# Designing a minibinder for a Veillonella aminotransferase-fold enzyme

The target is an aminotransferase class I/II-fold, pyridoxal phosphate-dependent enzyme from Veillonella: MPYNLNTLSQVAAEAAFDDQAFLARTVSQNAEERVKWEALFDELGIHYYKSEANFIFFEAPDADADGLADAWLIEGYQVRRGQREGWLRLTIPMAQDGDVMRHILKQFVNK

The starting binder has 67 residues: SEAEKLYVQLYIWLTINAVLKAVDDNAPYLSKETIRKILDDLKRKAKKYGVKMEHAFESFAEYILGN

Computed backbone of the complex, before any changes:
């Protein structure tokens, strides 16, 4: 059975649309998670730089970057130290991981 | 187009993340002057395609390049 050229054109158009939709979902999901992190930082009085990217630079509570990074690492979450003492770089995680990491941060602040 | 803006936004994210990784790894070829040139190029690209990322550029410059 010969291929229908219109069918192949429709498949290619749908793939291009799916790729764009995937990219848009990636950006919007990251933005939704960023809002949750910024809201928690604001609630806890944590200093941070506002961002439109997939990361946030913030100062650990009491400048204890090592303590907070260790609390996250115990649960398998790695964050990077920046150039600034007491500061960390958060790469914004997927929502499930973000929920756990925010819970750990709340416990760290209240200990 | 909207697709081009999305691609450029993600390109900028990936480039910034690559620079951050290189800084974390103390890459010897990556001076603060080179980082500033990369940042300036990313700013021009964002402006060309209408991608709004001013806060990310400001935080990156202040955090990595310092005052």
């Amino acid at each position: 059975m010969p291929y229908n050229l219109n069918t192949l054109s429709q498949v290619a158009a749908e793939a291009a649309f799916d790729d764009q939709a995937f990219l848009a979902r990636t950006v919007s999901q990251n933005a939704e998670e960023r809002v949750k992190w910024e809201a928690l930082f604001d609630e806890l009085g944590i200093h941070y730089y506002k961002s439109e990217a997939n990361f946030i630079f913030f100062e650990a509570p009491d400048a204890d970057a090592d303590g907070l990074a260790d609390a996250w690492l115990i649960e398998g979450y790695q964050v990077r130290r920046g150039q600034r003492e007491g500061w960390l770089r958060l790469t914004i995680p997927m929502a499930q991981d973000g929920d756990v990491m925010r819970h750990i941060l709340k416990q760290f602040v209240n200990k | 187009s909207e697709a081009e803006k999305l691609y450029v936004q993600l390109y900028i994210w990936l480039t910034i993340n690559a620079v951050l990784k290189a800084v974390d790894d103390n890459a010897p070829y990556l001076s603060k002057e080179t980082i500033r040139k990369i940042l300036d190029d990313l700013k021009r690209k964002a402006k060309k395609y209408g991608v709004k990322m001013e806060h990310a550029f400001e935080s990156f410059a202040e955090y990595i390049l310092g005052n």

The site on the target includes a helical patch with the nonpolar Leu23, Ala24 and Val27, a loop running from Tyr49 to Asn54, and strands carrying the aromatic Phe55, Phe57 and Trp87. The target's Arg80 and Arg89 add positive charge. The binder meets this surface mainly through its first and third helices.

All structures and outcomes here are computed by a model, so they are plausible but untested by experiment. Every substitution is made in the binder, and each round starts from, and is compared with, the best design so far.

## Round 1

Problem: What happens on changing tryptophan 13 to arginine in the first helix?

Solution: Predicted affinity is lower. Trp13 rests against the target's Val27, Asn30, Ala53 and Asn54 and hydrogen-bonds to the backbone of Glu52. The variant cannot be placed reliably, probably because a flexible, charged chain is a poor substitute for a broad ring bridging helix and loop.

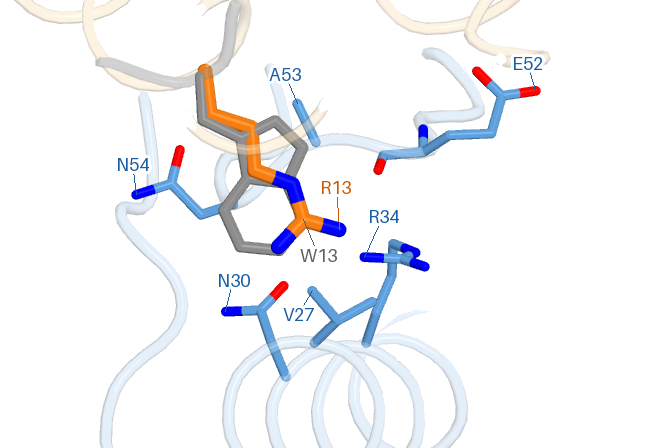
Tryptophan 13 (gray) to arginine (orange), overlaid on the earlier pose, with target Val27, Asn30, Glu52, Ala53 and Asn54 in blue. Dashes in these pictures mark polar contacts in a single prediction; some don't hold up in repeat predictions, and the text doesn't count them.

## Round 2

Problem: How does methionine 53 to lysine fare, in the loop before the third helix?

Solution: It is computed to be unfavorable. Met53 touches the target's Ala53, and with lysine the binding geometry becomes uncertain. A charged tip may suit this small nonpolar contact poorly.

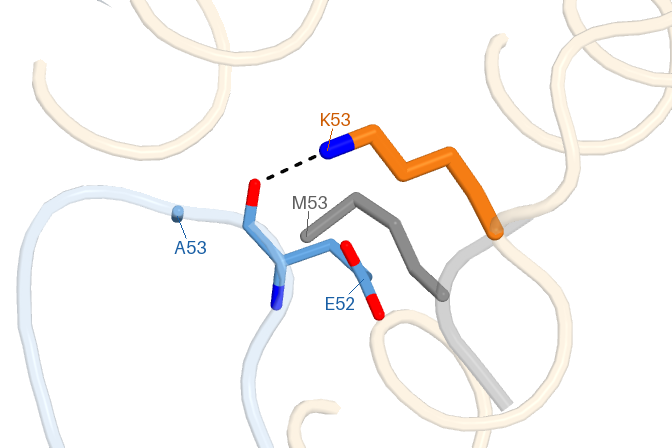
Methionine 53 to lysine, beside target Glu52 and Ala53.

## Round 3

Problem: What follows from tyrosine 7 to phenylalanine plus leucine 20 to proline, both in the first helix?

Solution: The pair is predicted to be damaging. Tyr7 lies against target Leu23, and Leu20 against target Phe55 and Arg89, but the variant has no dependable placement. Proline disrupts helices and is the likelier culprit, although neither change is tested alone.

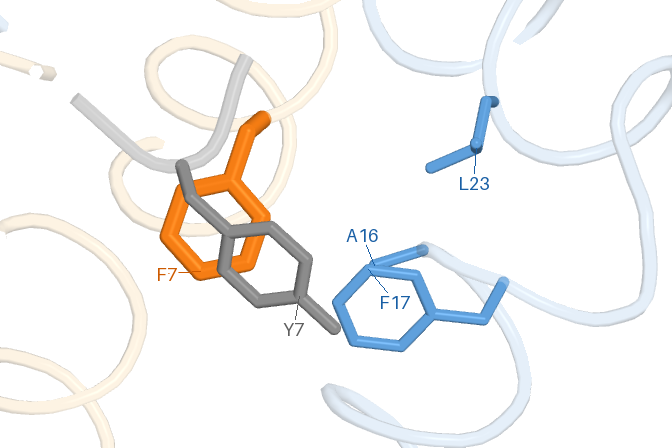
Tyrosine 7 to phenylalanine, with target Ala16, Phe17 and Leu23.

## Round 4

Problem: What about glutamate 2 to aspartate with aspartate 24 to proline, at opposite ends of that helix?

Solution: The variant is inferior by the score, and its docking is unclear. Glu2 has no lasting target contact, whereas Asp24 touches target Arg80 and forms a salt bridge with Arg89. Losing that charge pairing, or distorting the helix, could account for the result.

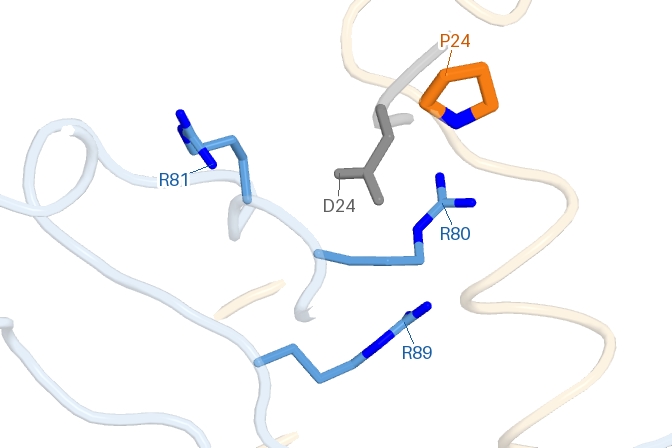
Aspartate 24 to proline, near target Arg80, Arg81 and Arg89.

## Round 5

Problem: In the third helix, what is the effect of alanine 56 to arginine with tyrosine 63 to phenylalanine?

Solution: This is a poorer predicted binder, with no well-defined bound arrangement. Ala56 hydrogen-bonds through its backbone to target Glu52. Tyr63 meets target Phe57, Gly82 and Trp87 and bonds to the Gly82 backbone. Arginine may crowd the target loop, and phenylalanine lacks the hydroxyl, so either could contribute.

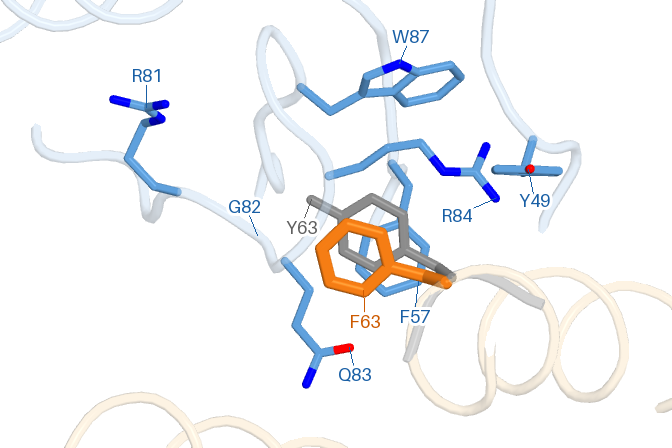
Tyrosine 63 to phenylalanine, overlaid on the earlier pose, among target Tyr49, Phe57, Gly82 and Trp87.

## Round 6

Problem: How does the first helix respond to changing leucine 6 to glutamate?

Solution: Predicted affinity falls. Leu6 covers the target's Leu23, Ala24 and Val27, and the model cannot confidently seat the variant. A carboxylate would probably give up water here without finding a polar partner.

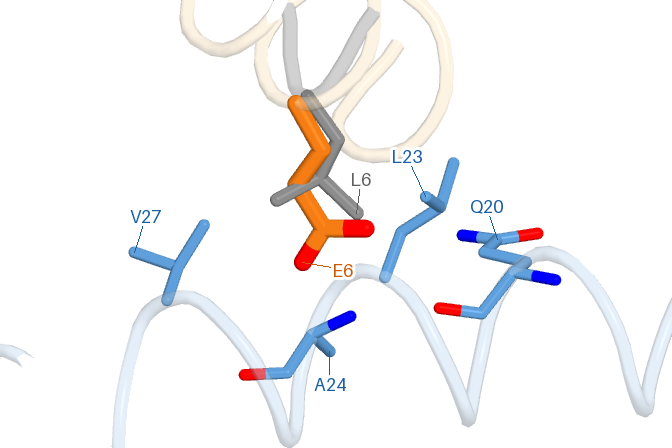
Leucine 6 to glutamate, overlaid on the earlier pose, facing target Gln20, Leu23, Ala24 and Val27.

## Round 7

Problem: What does serine 59 to alanine do in the third helix?

Solution: It is predicted to be advantageous and is carried forward. Both residues touch target Tyr49, but alanine is less polar and favors helices, which may explain the gain. Binder Tyr63 now reaches that ring too, though it loses its bond to target Gly82. Binder Glu54 also no longer sits near the like-charged target Glu52.

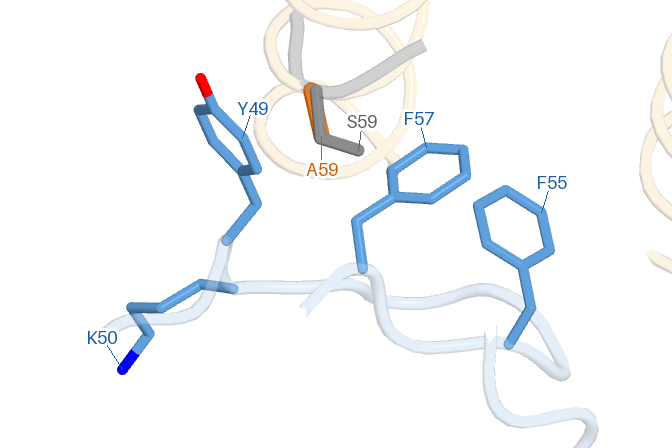
Serine 59 to alanine, with target Tyr49, Lys50, Phe55 and Phe57.

## Round 8

Problem: How do aspartate 24 to valine and tyrosine 63 to threonine fare together?

Solution: They are computed to be unfavorable. In the best design so far, Asp24 pairs with target Arg80 and Arg89, while Tyr63 nestles among target Tyr49, Phe57, Gly82, Arg84 and Trp87 and bonds to the Gln83 backbone. The variant's position is unresolved, plausibly because both a charge and a large ring are gone.

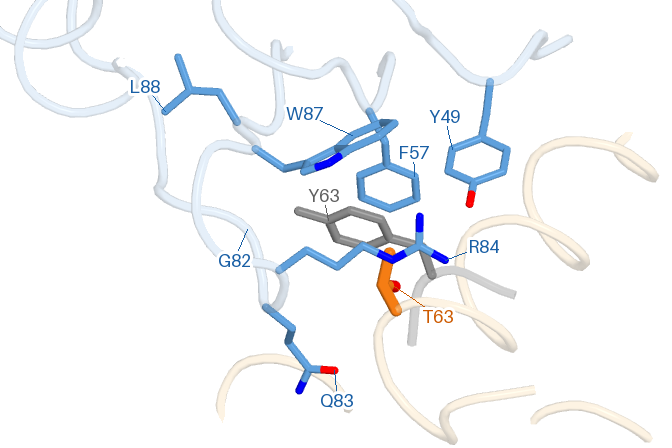
Tyrosine 63 to threonine, overlaid on the earlier pose, among target Tyr49, Phe57, Gln83, Arg84 and Trp87.

## Round 9

Problem: Midway along the first helix, what comes of isoleucine 16 to glutamate with asparagine 17 to methionine?

Solution: Predicted affinity is far lower, and no trustworthy complex emerges. Ile16 leans on target Phe55, and Asn17 hydrogen-bonds to target Asn54. The pair puts a charge at a nonpolar contact and a nonpolar chain at a polar one, a likely mismatch in both places.

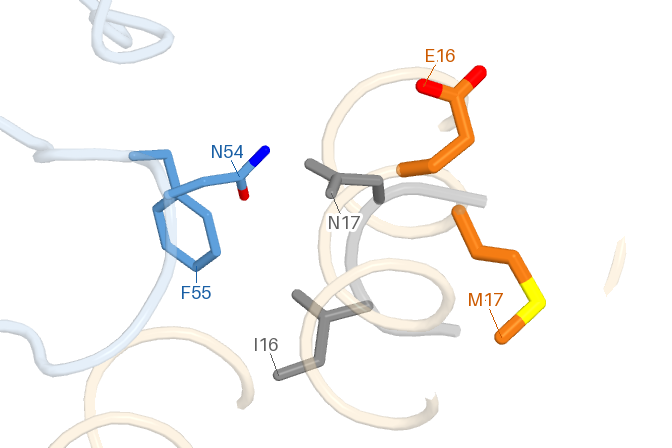
Isoleucine 16 to glutamate and asparagine 17 to methionine, overlaid on the earlier pose, with target Asn54 and Phe55.

## Round 10

Problem: Near the end of the third helix, what does isoleucine 64 to serine do?

Solution: It gives a poorer predicted binder. Ile64 touches target Gln83, while serine keeps no steady contact. Neighboring binder Tyr63 gains target Arg89 but loses Tyr49, Arg84 and its bond to Gln83, suggesting that isoleucine helps position the ring.

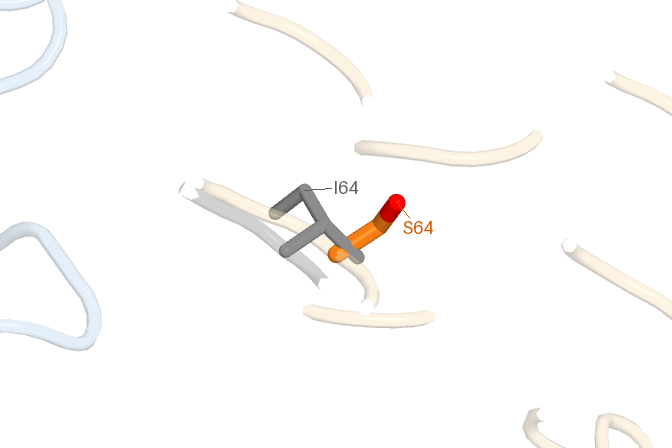
Isoleucine 64 to serine, with the old binder laid onto the new pose and no target residue near enough to draw.

## Round 11

Problem: What results from leucine 20 to tyrosine with alanine 59 to phenylalanine?

Solution: The combination is inferior by the score. Position 20 keeps target Phe55 and Arg89 but loses Phe57, which Phe59 now touches along with target Tyr49. Binder Glu62 and Tyr63 both lose their packing against Tyr49, and binder Met53 leaves target Ala53. The added bulk may displace useful neighbors.

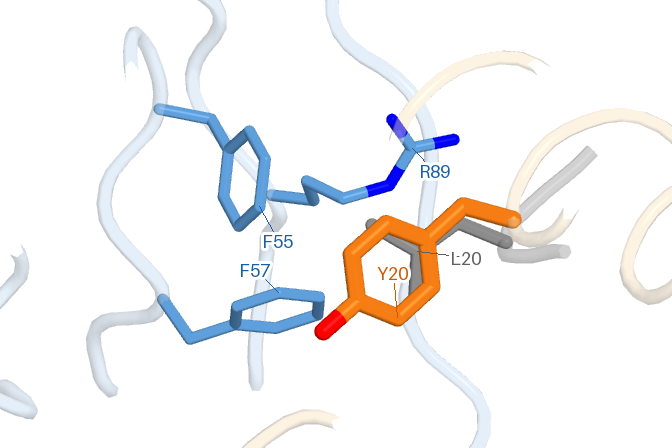
Leucine 20 to tyrosine, against target Phe55, Phe57 and Arg89.

## Round 12

Problem: Early in the third helix, what is the effect of alanine 56 to serine?

Solution: Predicted affinity is far higher, making this the best design so far. Ser56 retains alanine's backbone bond to target Glu52 and adds hydrogen bonds to target Ser51, Glu52 and the backbones of Glu52 and Ala53. A small hydroxyl seems well matched to this polar loop, outweighing the contacts lost by binder Gln9 and Met53 with target Val27 and Ala53, respectively.

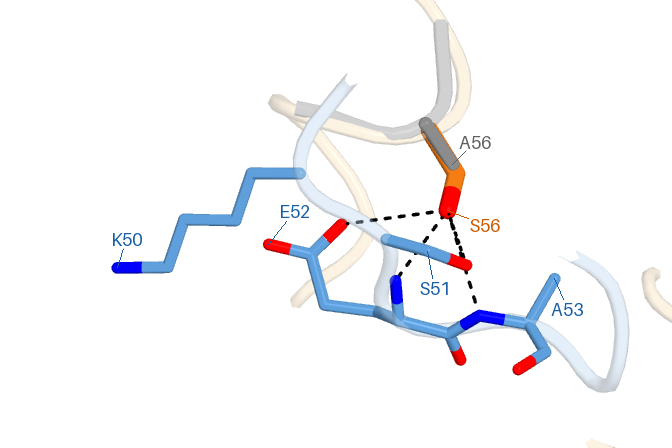
Alanine 56 to serine, beside target Lys50, Ser51, Glu52 and Ala53.

## Round 13

Problem: How does leucine 6 to phenylalanine compare?

Solution: It is predicted to be damaging. The ring touches the same target residues, Leu23, Ala24 and Val27, and binder Gln9 and Met53 regain their contacts. The contacts therefore do not explain the loss.

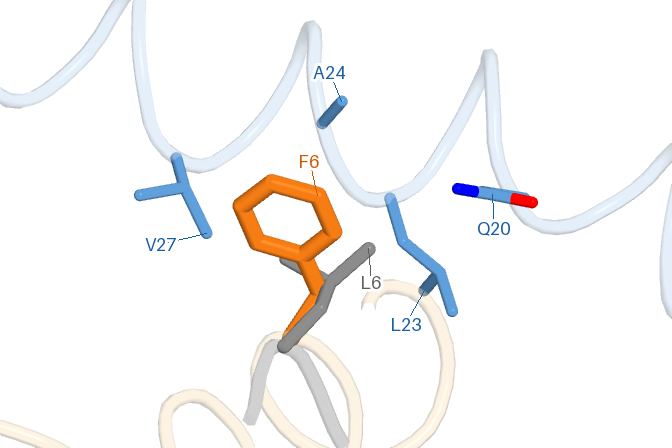
Leucine 6 to phenylalanine, with target Gln20, Leu23, Ala24 and Val27.

## Round 14

Problem: What happens with leucine 6 to arginine and alanine 59 to leucine?

Solution: The result is a much poorer predicted binder that the model cannot place with confidence. Leu6 faces the target's nonpolar helical patch, and Ala59 sits against target Tyr49. Charge at the former and bulk at the latter may both be costly.

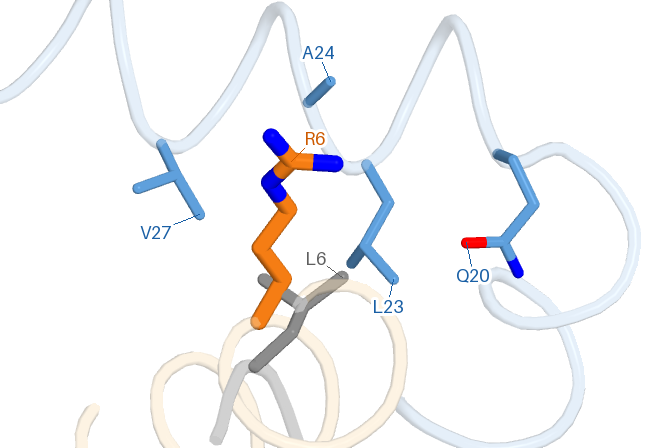
Leucine 6 to arginine, near target Gln20, Leu23, Ala24 and Val27.

## Round 15

Problem: What do tyrosine 7 to aspartate and leucine 20 to phenylalanine produce?

Solution: They are computed to be strongly unfavorable. Position 7 trades packing against target Leu23 for a hydrogen bond to Gln20. Binder Phe20 keeps target Phe55 and Arg89 but misses Phe57, and binder Tyr63 loses target Tyr49. Those two losses also accompany tyrosine at position 20, hinting that rings fit less well than leucine, though neither is tested alone.

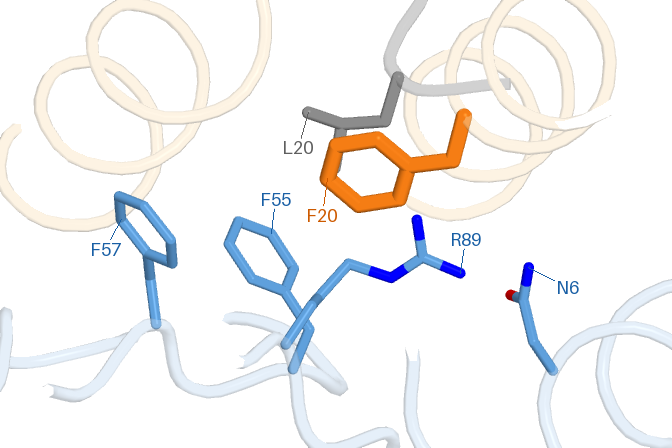
Leucine 20 to phenylalanine, with target Asn6, Phe55, Phe57 and Arg89.

## Round 16

Problem: In the first helix, how do alanine 3 to leucine and valine 19 to isoleucine fare?

Solution: The pair is superior by the score, and both are kept. Ala3 only grazes target Gln20, whereas leucine rests against it. Position 19 has no steady target contact before or after, so it may act within the binder. Target Glu52 gains a contact with binder Lys52 and loses a hydrogen bond from Ser56. The credit cannot be divided between the substitutions.

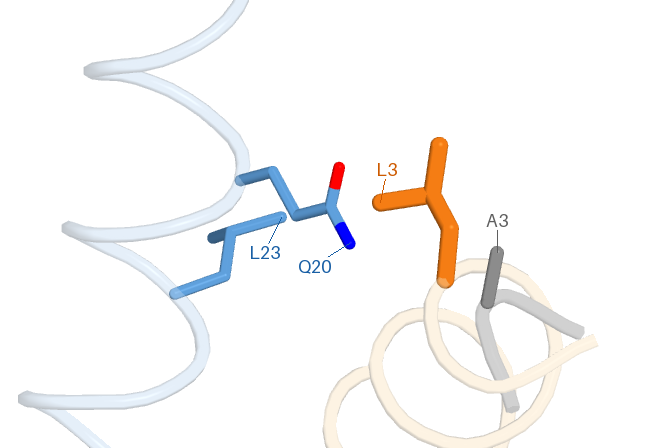
Alanine 3 to leucine, beside target Gln20 and Leu23.

## Round 17

Problem: In the third helix, what follows from histidine 55 to glutamine with isoleucine 64 to threonine?

Solution: Predicted affinity is much lower. Gln55 preserves histidine's contacts with target Lys50 and Glu52, but Thr64 loses isoleucine's packing against target Phe57 and Gln83. Binder Ser56 loses its bond to target Ser51, and Tyr63 leaves target Arg84. New polar links to target Asp19, Glu52 and Arg80 apparently do not compensate. Round 10 casts suspicion on position 64, though glutamine may contribute.

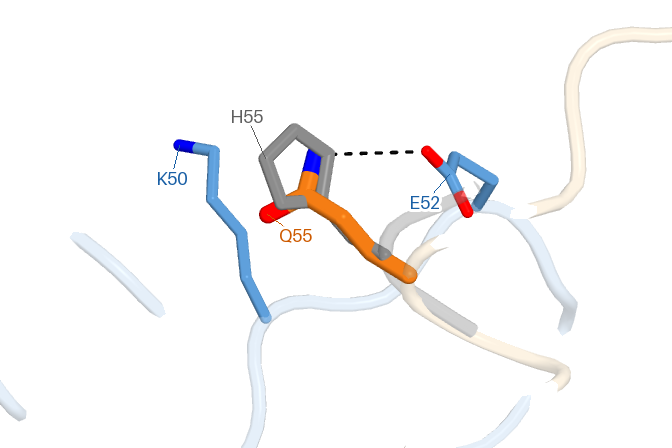
Histidine 55 to glutamine, with target Lys50 and Glu52.

## Round 18

Problem: What comes of leucine 6 to isoleucine together with isoleucine 16 to leucine?

Solution: This is a better predicted binder, and both substitutions stay. Ile6 holds target Leu23 and Ala24 but gives up Val27, while position 16 still meets target Phe55. Binder Phe60 now reaches target Phe55 and Phe57. Altered branching may let the helices settle more snugly, though neither change is isolated.

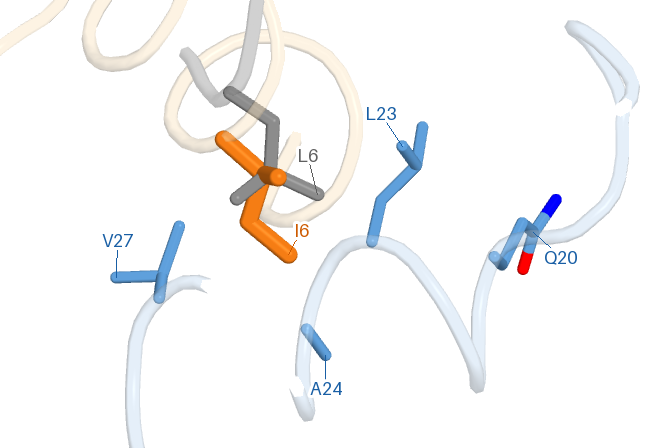
Leucine 6 to isoleucine, facing target Gln20, Leu23, Ala24 and Val27.

## What this target wants

The best design overall is: SELEKIYVQLYIWLTLNAILKAVDDNAPYLSKETIRKILDDLKRKAKKYGVKMEHSFEAFAEYILGN

It carries Leu3, Ile6, Leu16, Ile19, Ser56 and Ala59. It is a far better predicted binder than the start, with a confidently modelled interface.

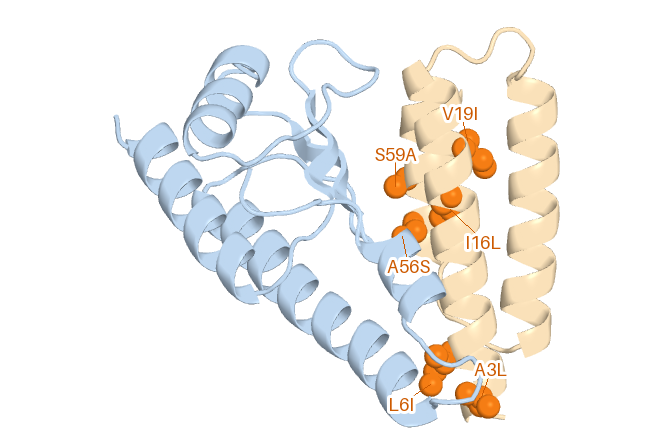
The final complex, with the target pale blue, the binder pale orange and side chains that differ from the start as orange spheres.

Along the binder's first helix, the predictions favor aliphatic residues at 3, 6 and 10, with Tyr7, against the target's helical patch, and Trp13 bridging to the target loop. They favor leucines at 16 and 20 over target Phe55, with Asn17 bonding to target Asn54 and Asp24 pairing with target Arg80 and Arg89.

On the third helix, they favor small residues at two close contacts: serine at 56, the largest predicted gain, for bonding to the target loop, and alanine at 59 against target Tyr49. His55 lies along that same loop, while Phe60, Tyr63 and a nonpolar Ile64 gather around target Phe57.

The predictions disfavor charge at binder positions 6, 13 and 53, phenylalanine at 6, and a small polar residue at 64. Paired substitutions also argue, less certainly, against proline in the first helix, charge at 7 or 16, rings at 20, bulk at 56 or 59, and replacing Asn17, Asp24 or Tyr63.